Q: How does an antibody grip a helical surface where hydrophobic side chains lie among charged ones? The target is the dehydratase medium subunit from Propionibacterium.

Target: MRIVEQTRPTIGVGVGPGASAECIDLIRVGMEEEGVPGSVTRADAGDAAALAHGAALASRLGVGVGVDGRRVAVTTEKLDAARPYLVLDVDAGPERVRAMGADAARLVKRMPLIGIGGDRSGSSRNRGHQ

Starting antibody Fv: VH: QVQLQQSGPRLVRPSQTLSLTCAISGDSVTNDFSAWNWIRQSPSRGLEWLGYTYYQNRWQNDYAVSVKSRITVNPDTSRNQFTLQLNSVTPEDTALYYCARSLGIPAIAYWGQGTLVTVSS VL: QSALTQPASVSGSPGQSITISCTGTSSDIGKHNSVSWYQQHPDKAPKVLLYYVSMRKSGVSSRFSGSKSGNTASLTISGLQAEDQADYHCSSRVDGYNWVFGGGTKLTVL

Here is the predicted structure of the unmutated complex.
Amino acid sequence: MRIVEQTRPTIGVGVGPGASAECIDLIRVGMEEEGVPGSVTRADAGDAAALAHGAALASRLGVGVGVDGRRVAVTTEKLDAARPYLVLDVDAGPERVRAMGADAARLVKRMPLIGIGGDRSGSSRNRGHQ
Amino acid sequence: QVQLQQSGPRLVRPSQTLSLTCAISGDSVTNDFSAWNWIRQSPSRGLEWLGYTYYQNRWQNDYAVSVKSRITVNPDTSRNQFTLQLNSVTPEDTALYYCARSLGIPAIAYWGQGTLVTVSS
Amino acid sequence: QSALTQPASVSGSPGQSITISCTGTSSDIGKHNSVSWYQQHPDKAPKVLLYYVSMRKSGVSSRFSGSKSGNTASLTISGLQAEDQADYHCSSRVDGYNWVFGGGTKLTVL
């Protein structure tokens, strides 16, 4: 029997084909530094946005990160699957990739985001949209 | 916050087994992003990585070649700790021993306080 | 012998910049971006400063920076302060699972 000793719920990290191990590790370091752990699930297909939303739906924290060979996306279970909260091209550099993991954790904690990733859905405006 | 608390004897006679324990708080020994390391430090050799254990689908270990025939690092999930056993010690095993947590990247970010172990008759 | 070579000691005055080198081989530093740097004050455990060559751990001052060229990694400390007086260790992965450390460098702040 595989036992995962996680007394805390985790952010979902959905990983698609082509995602580099370094990118996944940097995202998890960003989460670790903010005190909210992530759990990795690998998928055979999907872009970063779809992977992030699937990971958010599977997470008890309702936050997901998706990684494919090109991009990192951060989203919540309540957002449209096609419109993630934050998106970053992995070529933006390792510090920005780490910051995407940190922002996923900050989203859980309801803290101000670092805000490095591009916004496809108007992330900060969602709270005041109503 | 992750903290590592070491315990074990400070004096071991030659040919005996050195046993140390590291208790973990703020993380789980089964966290698949964490590897649980033992490192020692002596004036003659500096810092020397000894080995680690980590969980990824199953428990995995790797050990430094210099001690591989004598070392075991074991997890204890019920107590959320891990142990070092080093068999057949000699005075050359006298060192300050650290337990340490590394992340899934090549960095050892969390260290115990250290235990000075003397191997002597 | 140590797999990574560091100078035994370096010194500098407050406000200066100093650099500590860490030289390995094409099988460790030259092959991987796995260099980490640790600061160790007397009677204390090492504390990670940098990993992946140049990435600062959260909370580490921007006065600490890292780089590598070929088989040599470098730690640079700018604006040297008395509190920087410590031992500094480099490390790198080999074969993906083993760690190697440098012999350590004692920094004296004059």

A: It has to balance burying nonpolar surface against taking water away from charges. The structures and binding effects here are a model's plausible guesses, not measurements. H: and L: mark the heavy and light chains, target residues have no prefix, and numbering is sequential along each chain.

Q: What happens with L:Y51I and L:M55D?

A: Framework residue L:Y51 touches V29 and hydrogen-bonds to E33 and R98, while L:M55 in CDR-L2 rests against L26, P94, E95 and R98. The candidate is a poorer predicted binder, with no reliable placement. Losing the hydroxyl or putting an acid near E95 could be responsible.

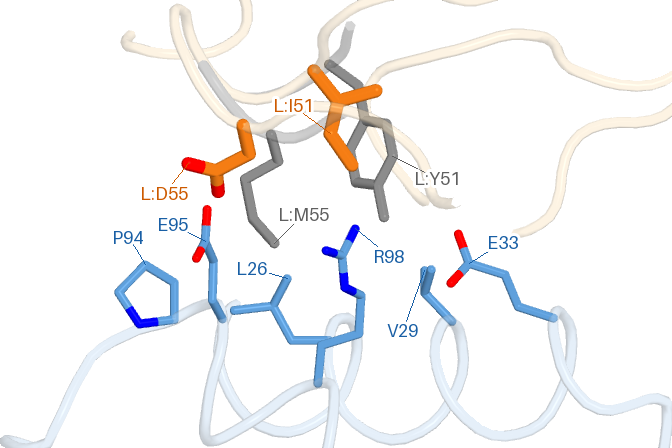
L:Y51I and L:M55D overlaid on the baseline pose near V29, E33, E95 and R98, with old side chains gray, new ones orange and target residues blue. In every panel, a dashed line is a polar contact in that particular model; a bond that most other predictions lack is treated as absent in the text.

Q: And H:D32Y with L:S58K?

A: H:D32 in CDR-H1 forms a salt bridge with R28, and L:S58 in CDR-L2 grazes E33. Predicted binding is weaker. The pose is uncertain, but tyrosine cannot supply the charge that pairs with R28.

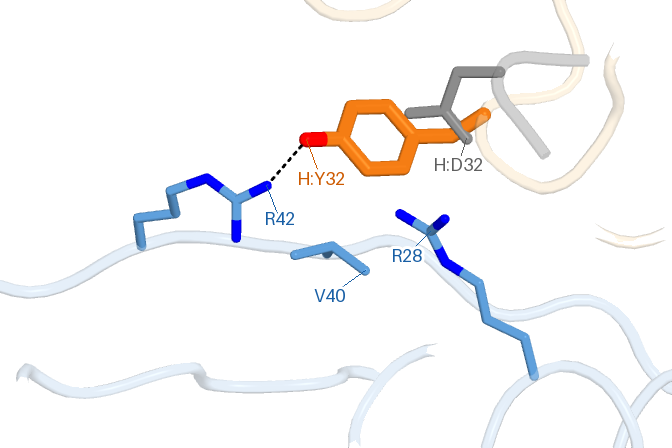
H:D32Y with R28, V40 and R42.

Q: What about L:M55L with L:K57R?

A: L:M55 lies against L26, P94, E95 and R98, whereas nearby L:K57 has no lasting contact. This candidate ranks far higher and becomes the baseline. Leucine keeps those contacts except L26, and arginine forms salt bridges with E32 and E33. Elsewhere, H:I105 reaches L26, H:Y110 hydrogen-bonds to E32, and L:Y52 to E22. Either a less flexible hydrophobe or the added charge pairing may help.

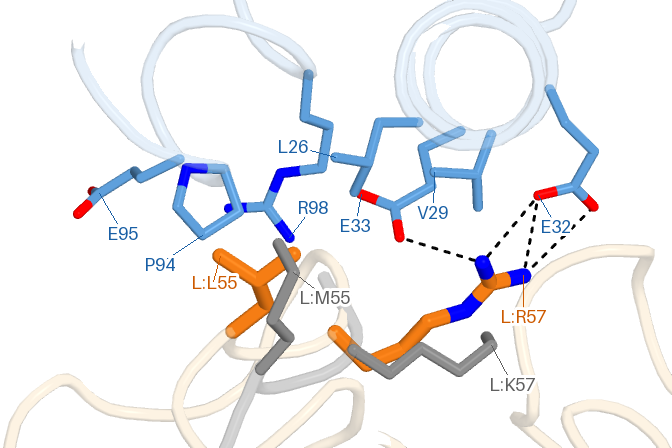
L:M55L and L:K57R with E32, E33, P94, E95 and R98.

Q: How do L:Y52L and L:R56Q fare?

A: In CDR-L2, L:Y52 hydrogen-bonds to E22 and touches E22, L26 and P94, while L:R56 has a backbone hydrogen bond with R98. The calculation strongly disfavors the pair. The backbone bond survives, but leucine reaches only L26, so lost coverage probably contributes.

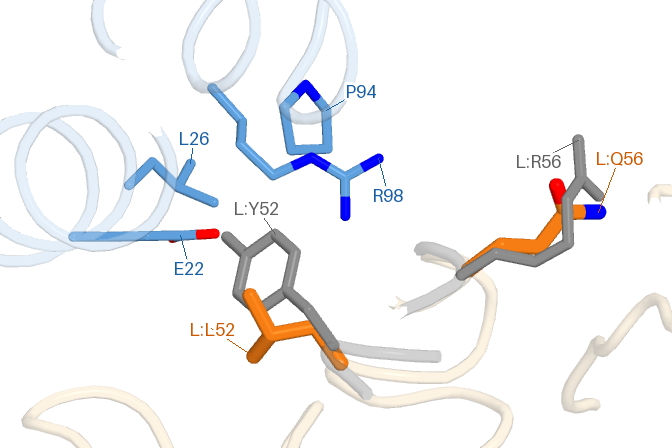
L:Y52L and L:R56Q with E22, L26, P94 and R98.

Q: What of H:I105N with L:L55D?

A: H:I105 in CDR-H3 covers D25, L26 and V29, and L:L55 meets P94, E95 and R98. Predicted binding is far weaker, and no dependable pose emerges. Polar replacements plausibly spoil the packing at either patch.

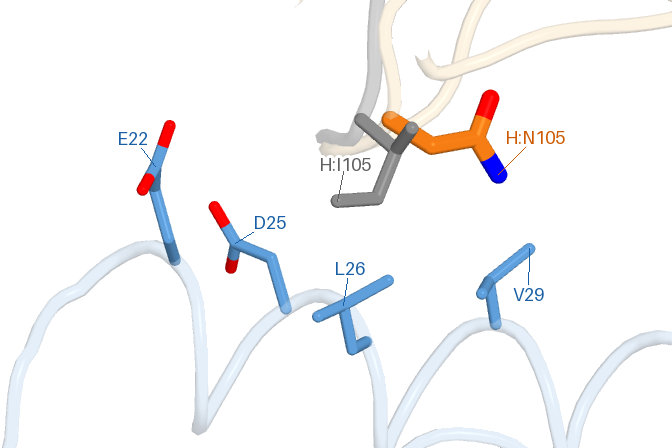
H:I105N overlaid on the baseline pose near D25, L26 and V29.

Q: And H:G104D with L:Y51F?

A: H:G104 in CDR-H3 skims D25, and L:Y51 bonds to E33 and R98 beside V29. The candidate ranks far lower. Its placement is unresolved, though repulsion from D25 and the missing hydroxyl are both possible causes.

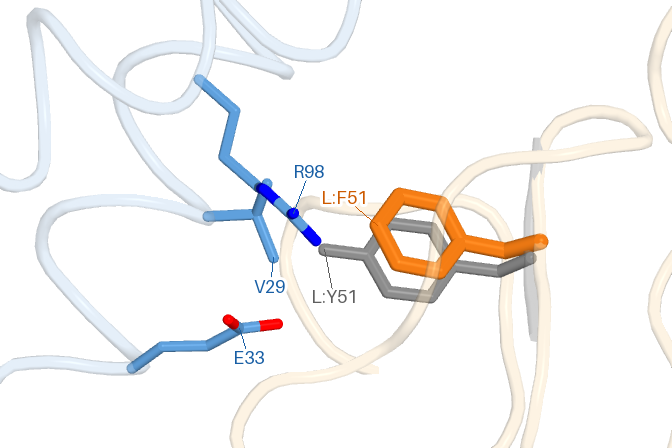
L:Y51F overlaid on the baseline pose near V29, E33 and R98.

Q: What do H:D32Y and H:F33E do?

A: H:D32 pairs with R28, and its neighbor H:F33 lies across D25, R28 and V29. Together the changes are predicted to impair binding severely. The geometry is uncertain, but CDR-H1 presumably gives up both a salt bridge and aromatic packing.

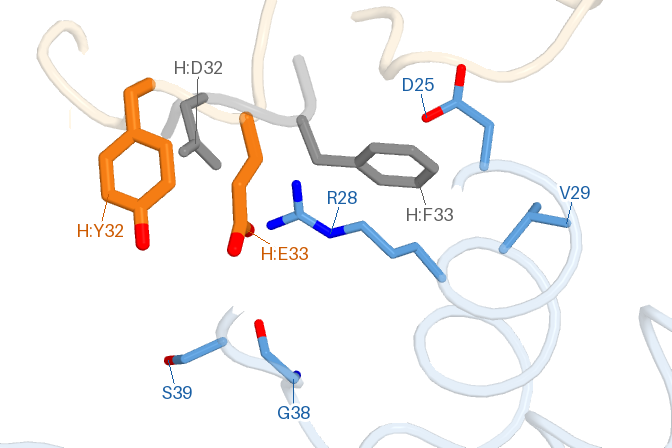
H:D32Y and H:F33E overlaid on the baseline pose near D25, R28 and V29.

Q: How about H:Y55H alone?

A: This CDR-H2 tyrosine just brushes R2. Predicted binding is about the same, so the baseline stays. Histidine makes no persistent contact, suggesting a peripheral position.

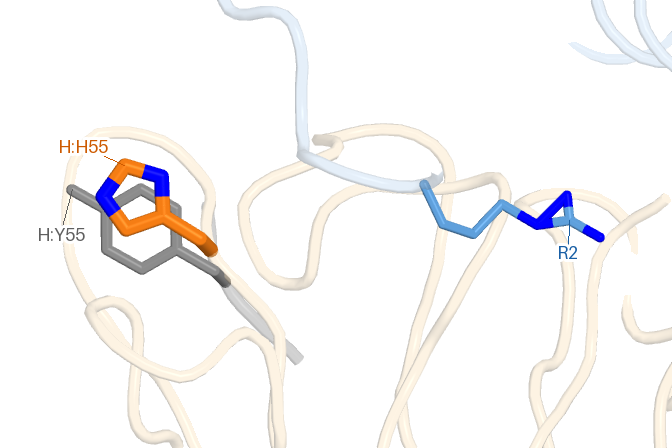
H:Y55H with R2.

Q: And H:D32Q with H:I105K?

A: The aspartate pairs with R28, and the isoleucine covers D25, L26 and V29. This is a much poorer predicted binder, without a trustworthy pose. Glutamine lacks the matching charge, and lysine may be costly to bury against L26 and V29.

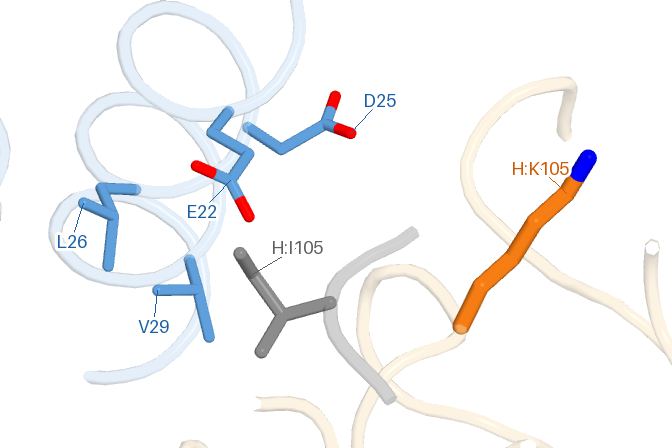
H:I105K overlaid on the baseline pose near D25, L26 and V29.

Q: What happens with H:S34G and L:R57A?

A: H:S34 in CDR-H1 has no stable contact, while L:R57 bridges to E32 and E33. The candidate ranks about level and is not kept. Alanine only grazes E33, the H:Y110 bond to E32 disappears, and H:D27 approaches the like-charged E32. These contacts do not explain the tie, which hints that the arginine is dispensable.

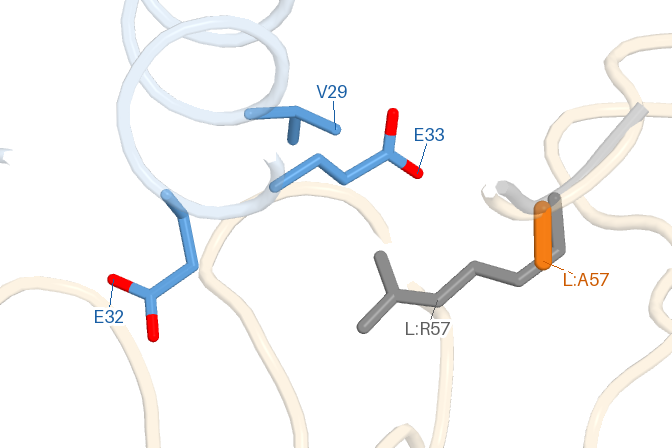
L:R57A with V29, E32 and E33.

Q: What does L:Y52L do by itself?

A: The tyrosine spans E22, L26 and P94, bonding to E22. Predicted binding weakens. Leucine again touches only L26, so the ring's reach and hydroxyl probably matter. The larger drop alongside L:R56Q suggests that change has its own cost.

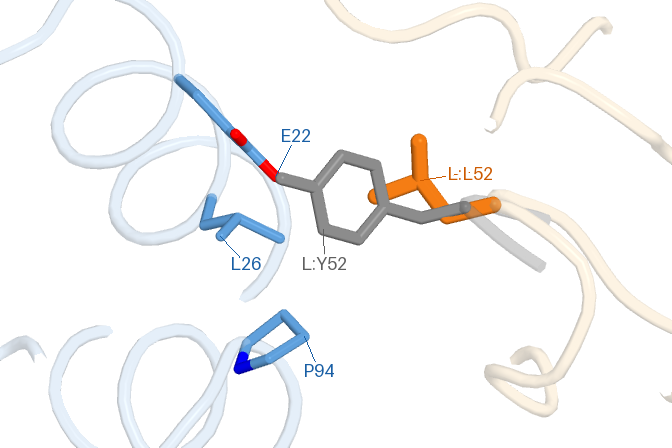
L:Y52L with E22, L26 and P94.

Q: And H:G104F?

A: The glycine scarcely meets D25. This candidate ranks lower. Phenylalanine leans on R28, but the pose shifts, H:D32 loses its salt bridge, and H:F33 leaves D25 and V29. The added bulk seems to displace CDR-H1.

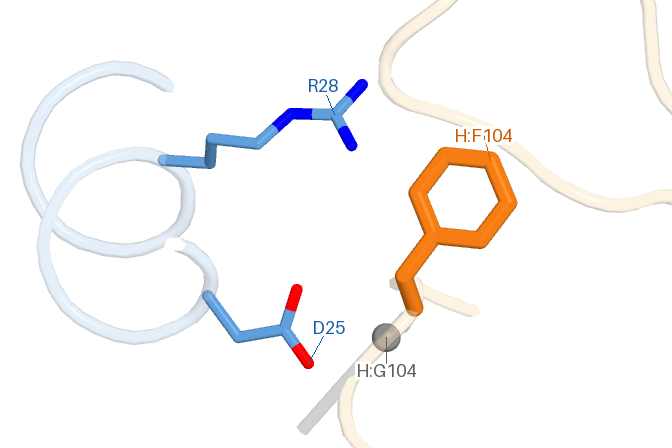
H:G104F with D25 and R28.

Q: How do H:P106L and H:A109H fare?

A: Neither original CDR-H3 residue holds a target contact. Predicted binding is far stronger, and both changes enter the baseline. Leucine covers D25, L26 and V29, while histidine touches and hydrogen-bonds to E33. In the shifted pose, H:I105 trades L26 and V29 for E22 and a backbone bond with D25. L:S58 gains a backbone bond with E33, and L:Y52 loses its bond to E22. Leucine may fill the hydrophobic patch better, though the two changes' effects cannot be separated.

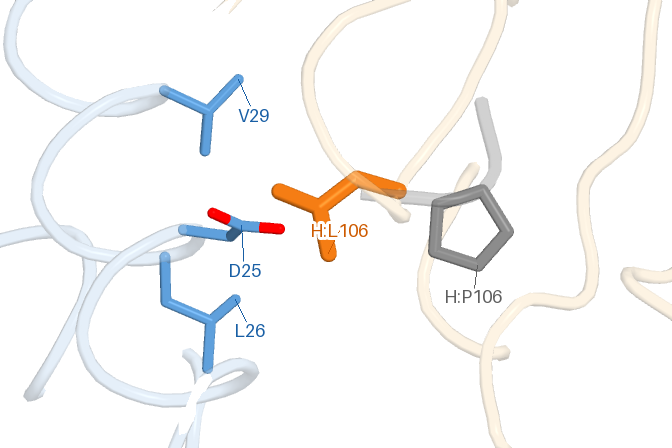
H:P106L with D25, L26 and V29.

Q: What about H:A107G?

A: This CDR-H3 alanine has no regular target partner. The calculation favors the change, which joins the baseline. Glycine also lacks a partner, but L:R57 settles against E32 and E33 while H:H109 loses its E33 bond. Extra backbone freedom may let the loop adjust.

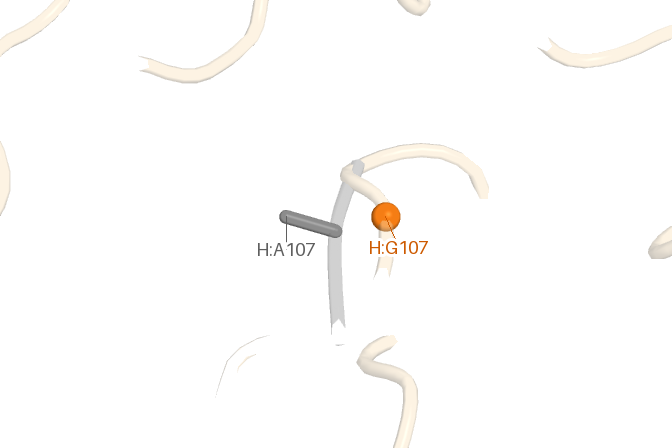
H:A107G, with no target residue close enough to draw.

Q: And H:G104N with L:L55D?

A: H:G104 brushes D25, and L:L55 sits against P94, E95 and R98. The candidate ranks far lower. Asparagine still only brushes D25. Aspartate keeps leucine's partners and bonds to the E95 backbone, but brings like charges together. Despite gains elsewhere, including an L:R56 salt bridge with E95, H:I105 loses D25 and H:L103 loses E32. Repulsion and a disturbed CDR-H3 are both plausible causes.

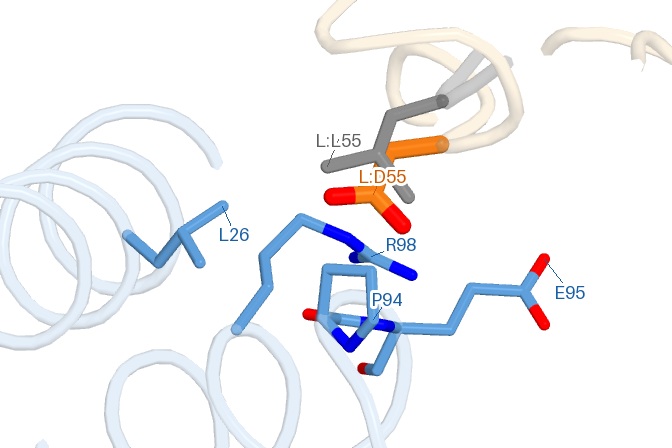
L:L55D with L26, P94, E95 and R98.

Q: What of H:D32R with L:R56L?

A: H:D32 pairs with R28, and L:R56 has its backbone bond with R98. The pair is predicted to impair binding. That bond persists, but H:R32 makes only a backbone hydrogen bond with R28, so the missing salt bridge may contribute.

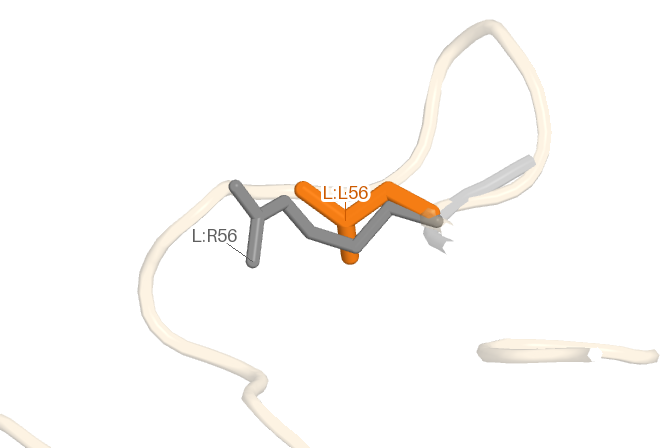
L:R56L, with no target residue close enough to draw.

Q: And H:F33M with L:D95E?

A: H:F33 covers D25, R28 and V29, while L:D95 in CDR-L3 has no consistent contact. This is a poorer predicted binder. Methionine loses D25 and glutamate gains no partner, which points tentatively to the loss of the ring.

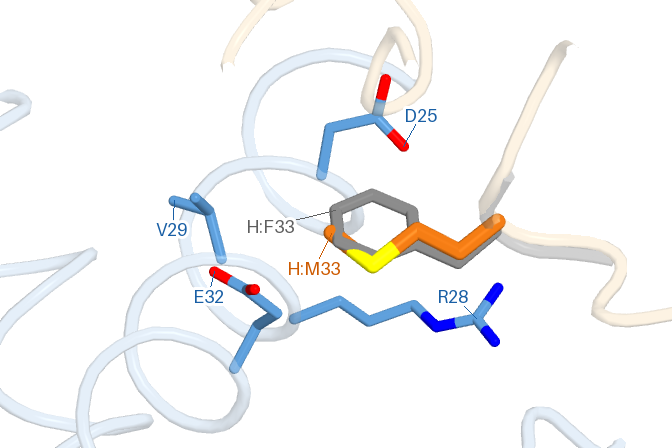
H:F33M with D25, R28, V29 and E32.

Q: Where does that leave the baseline?

A: The best design carries L:M55L, L:K57R, H:P106L, H:A109H and H:A107G. It ranks far above the start, with a confidently predicted interface.

Its sequence: VH: QVQLQQSGPRLVRPSQTLSLTCAISGDSVTNDFSAWNWIRQSPSRGLEWLGYTYYQNRWQNDYAVSVKSRITVNPDTSRNQFTLQLNSVTPEDTALYYCARSLGILGIHYWGQGTLVTVSS VL: QSALTQPASVSGSPGQSITISCTGTSSDIGKHNSVSWYQQHPDKAPKVLLYYVSLRRSGVSSRFSGSKSGNTASLTISGLQAEDQADYHCSSRVDGYNWVFGGGTKLTVL

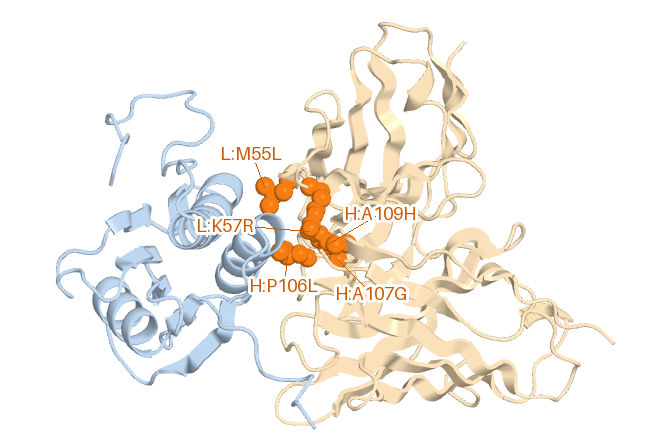
The whole final complex, with the target pale blue, the binder pale orange and side chains that differ from the start as orange spheres.

Q: What does this target want from a binder?

A: The predictions favor hydrophobic cover around L26 and V29, supplied by H:F33, H:L106 and L:Y52 with H:I105 alongside, and a leucine at L:55 against P94, E95 and R98. Around that core they favor complementary polar groups: acidic H:D32 for R28, H:R101 and H:Y110 for E32, and the L:Y51 hydroxyl for E33 and R98. Glycine suits H:104 and H:107, while H:Y55 and L:R57 appear more tolerant of change.

They disfavor bulk at H:104 and leucine in place of L:Y52. Judging only from paired changes, they also argue against an acid at L:55, polar residues at H:105, and giving up the H:D32 charge, the H:F33 ring or the L:R56 side chain.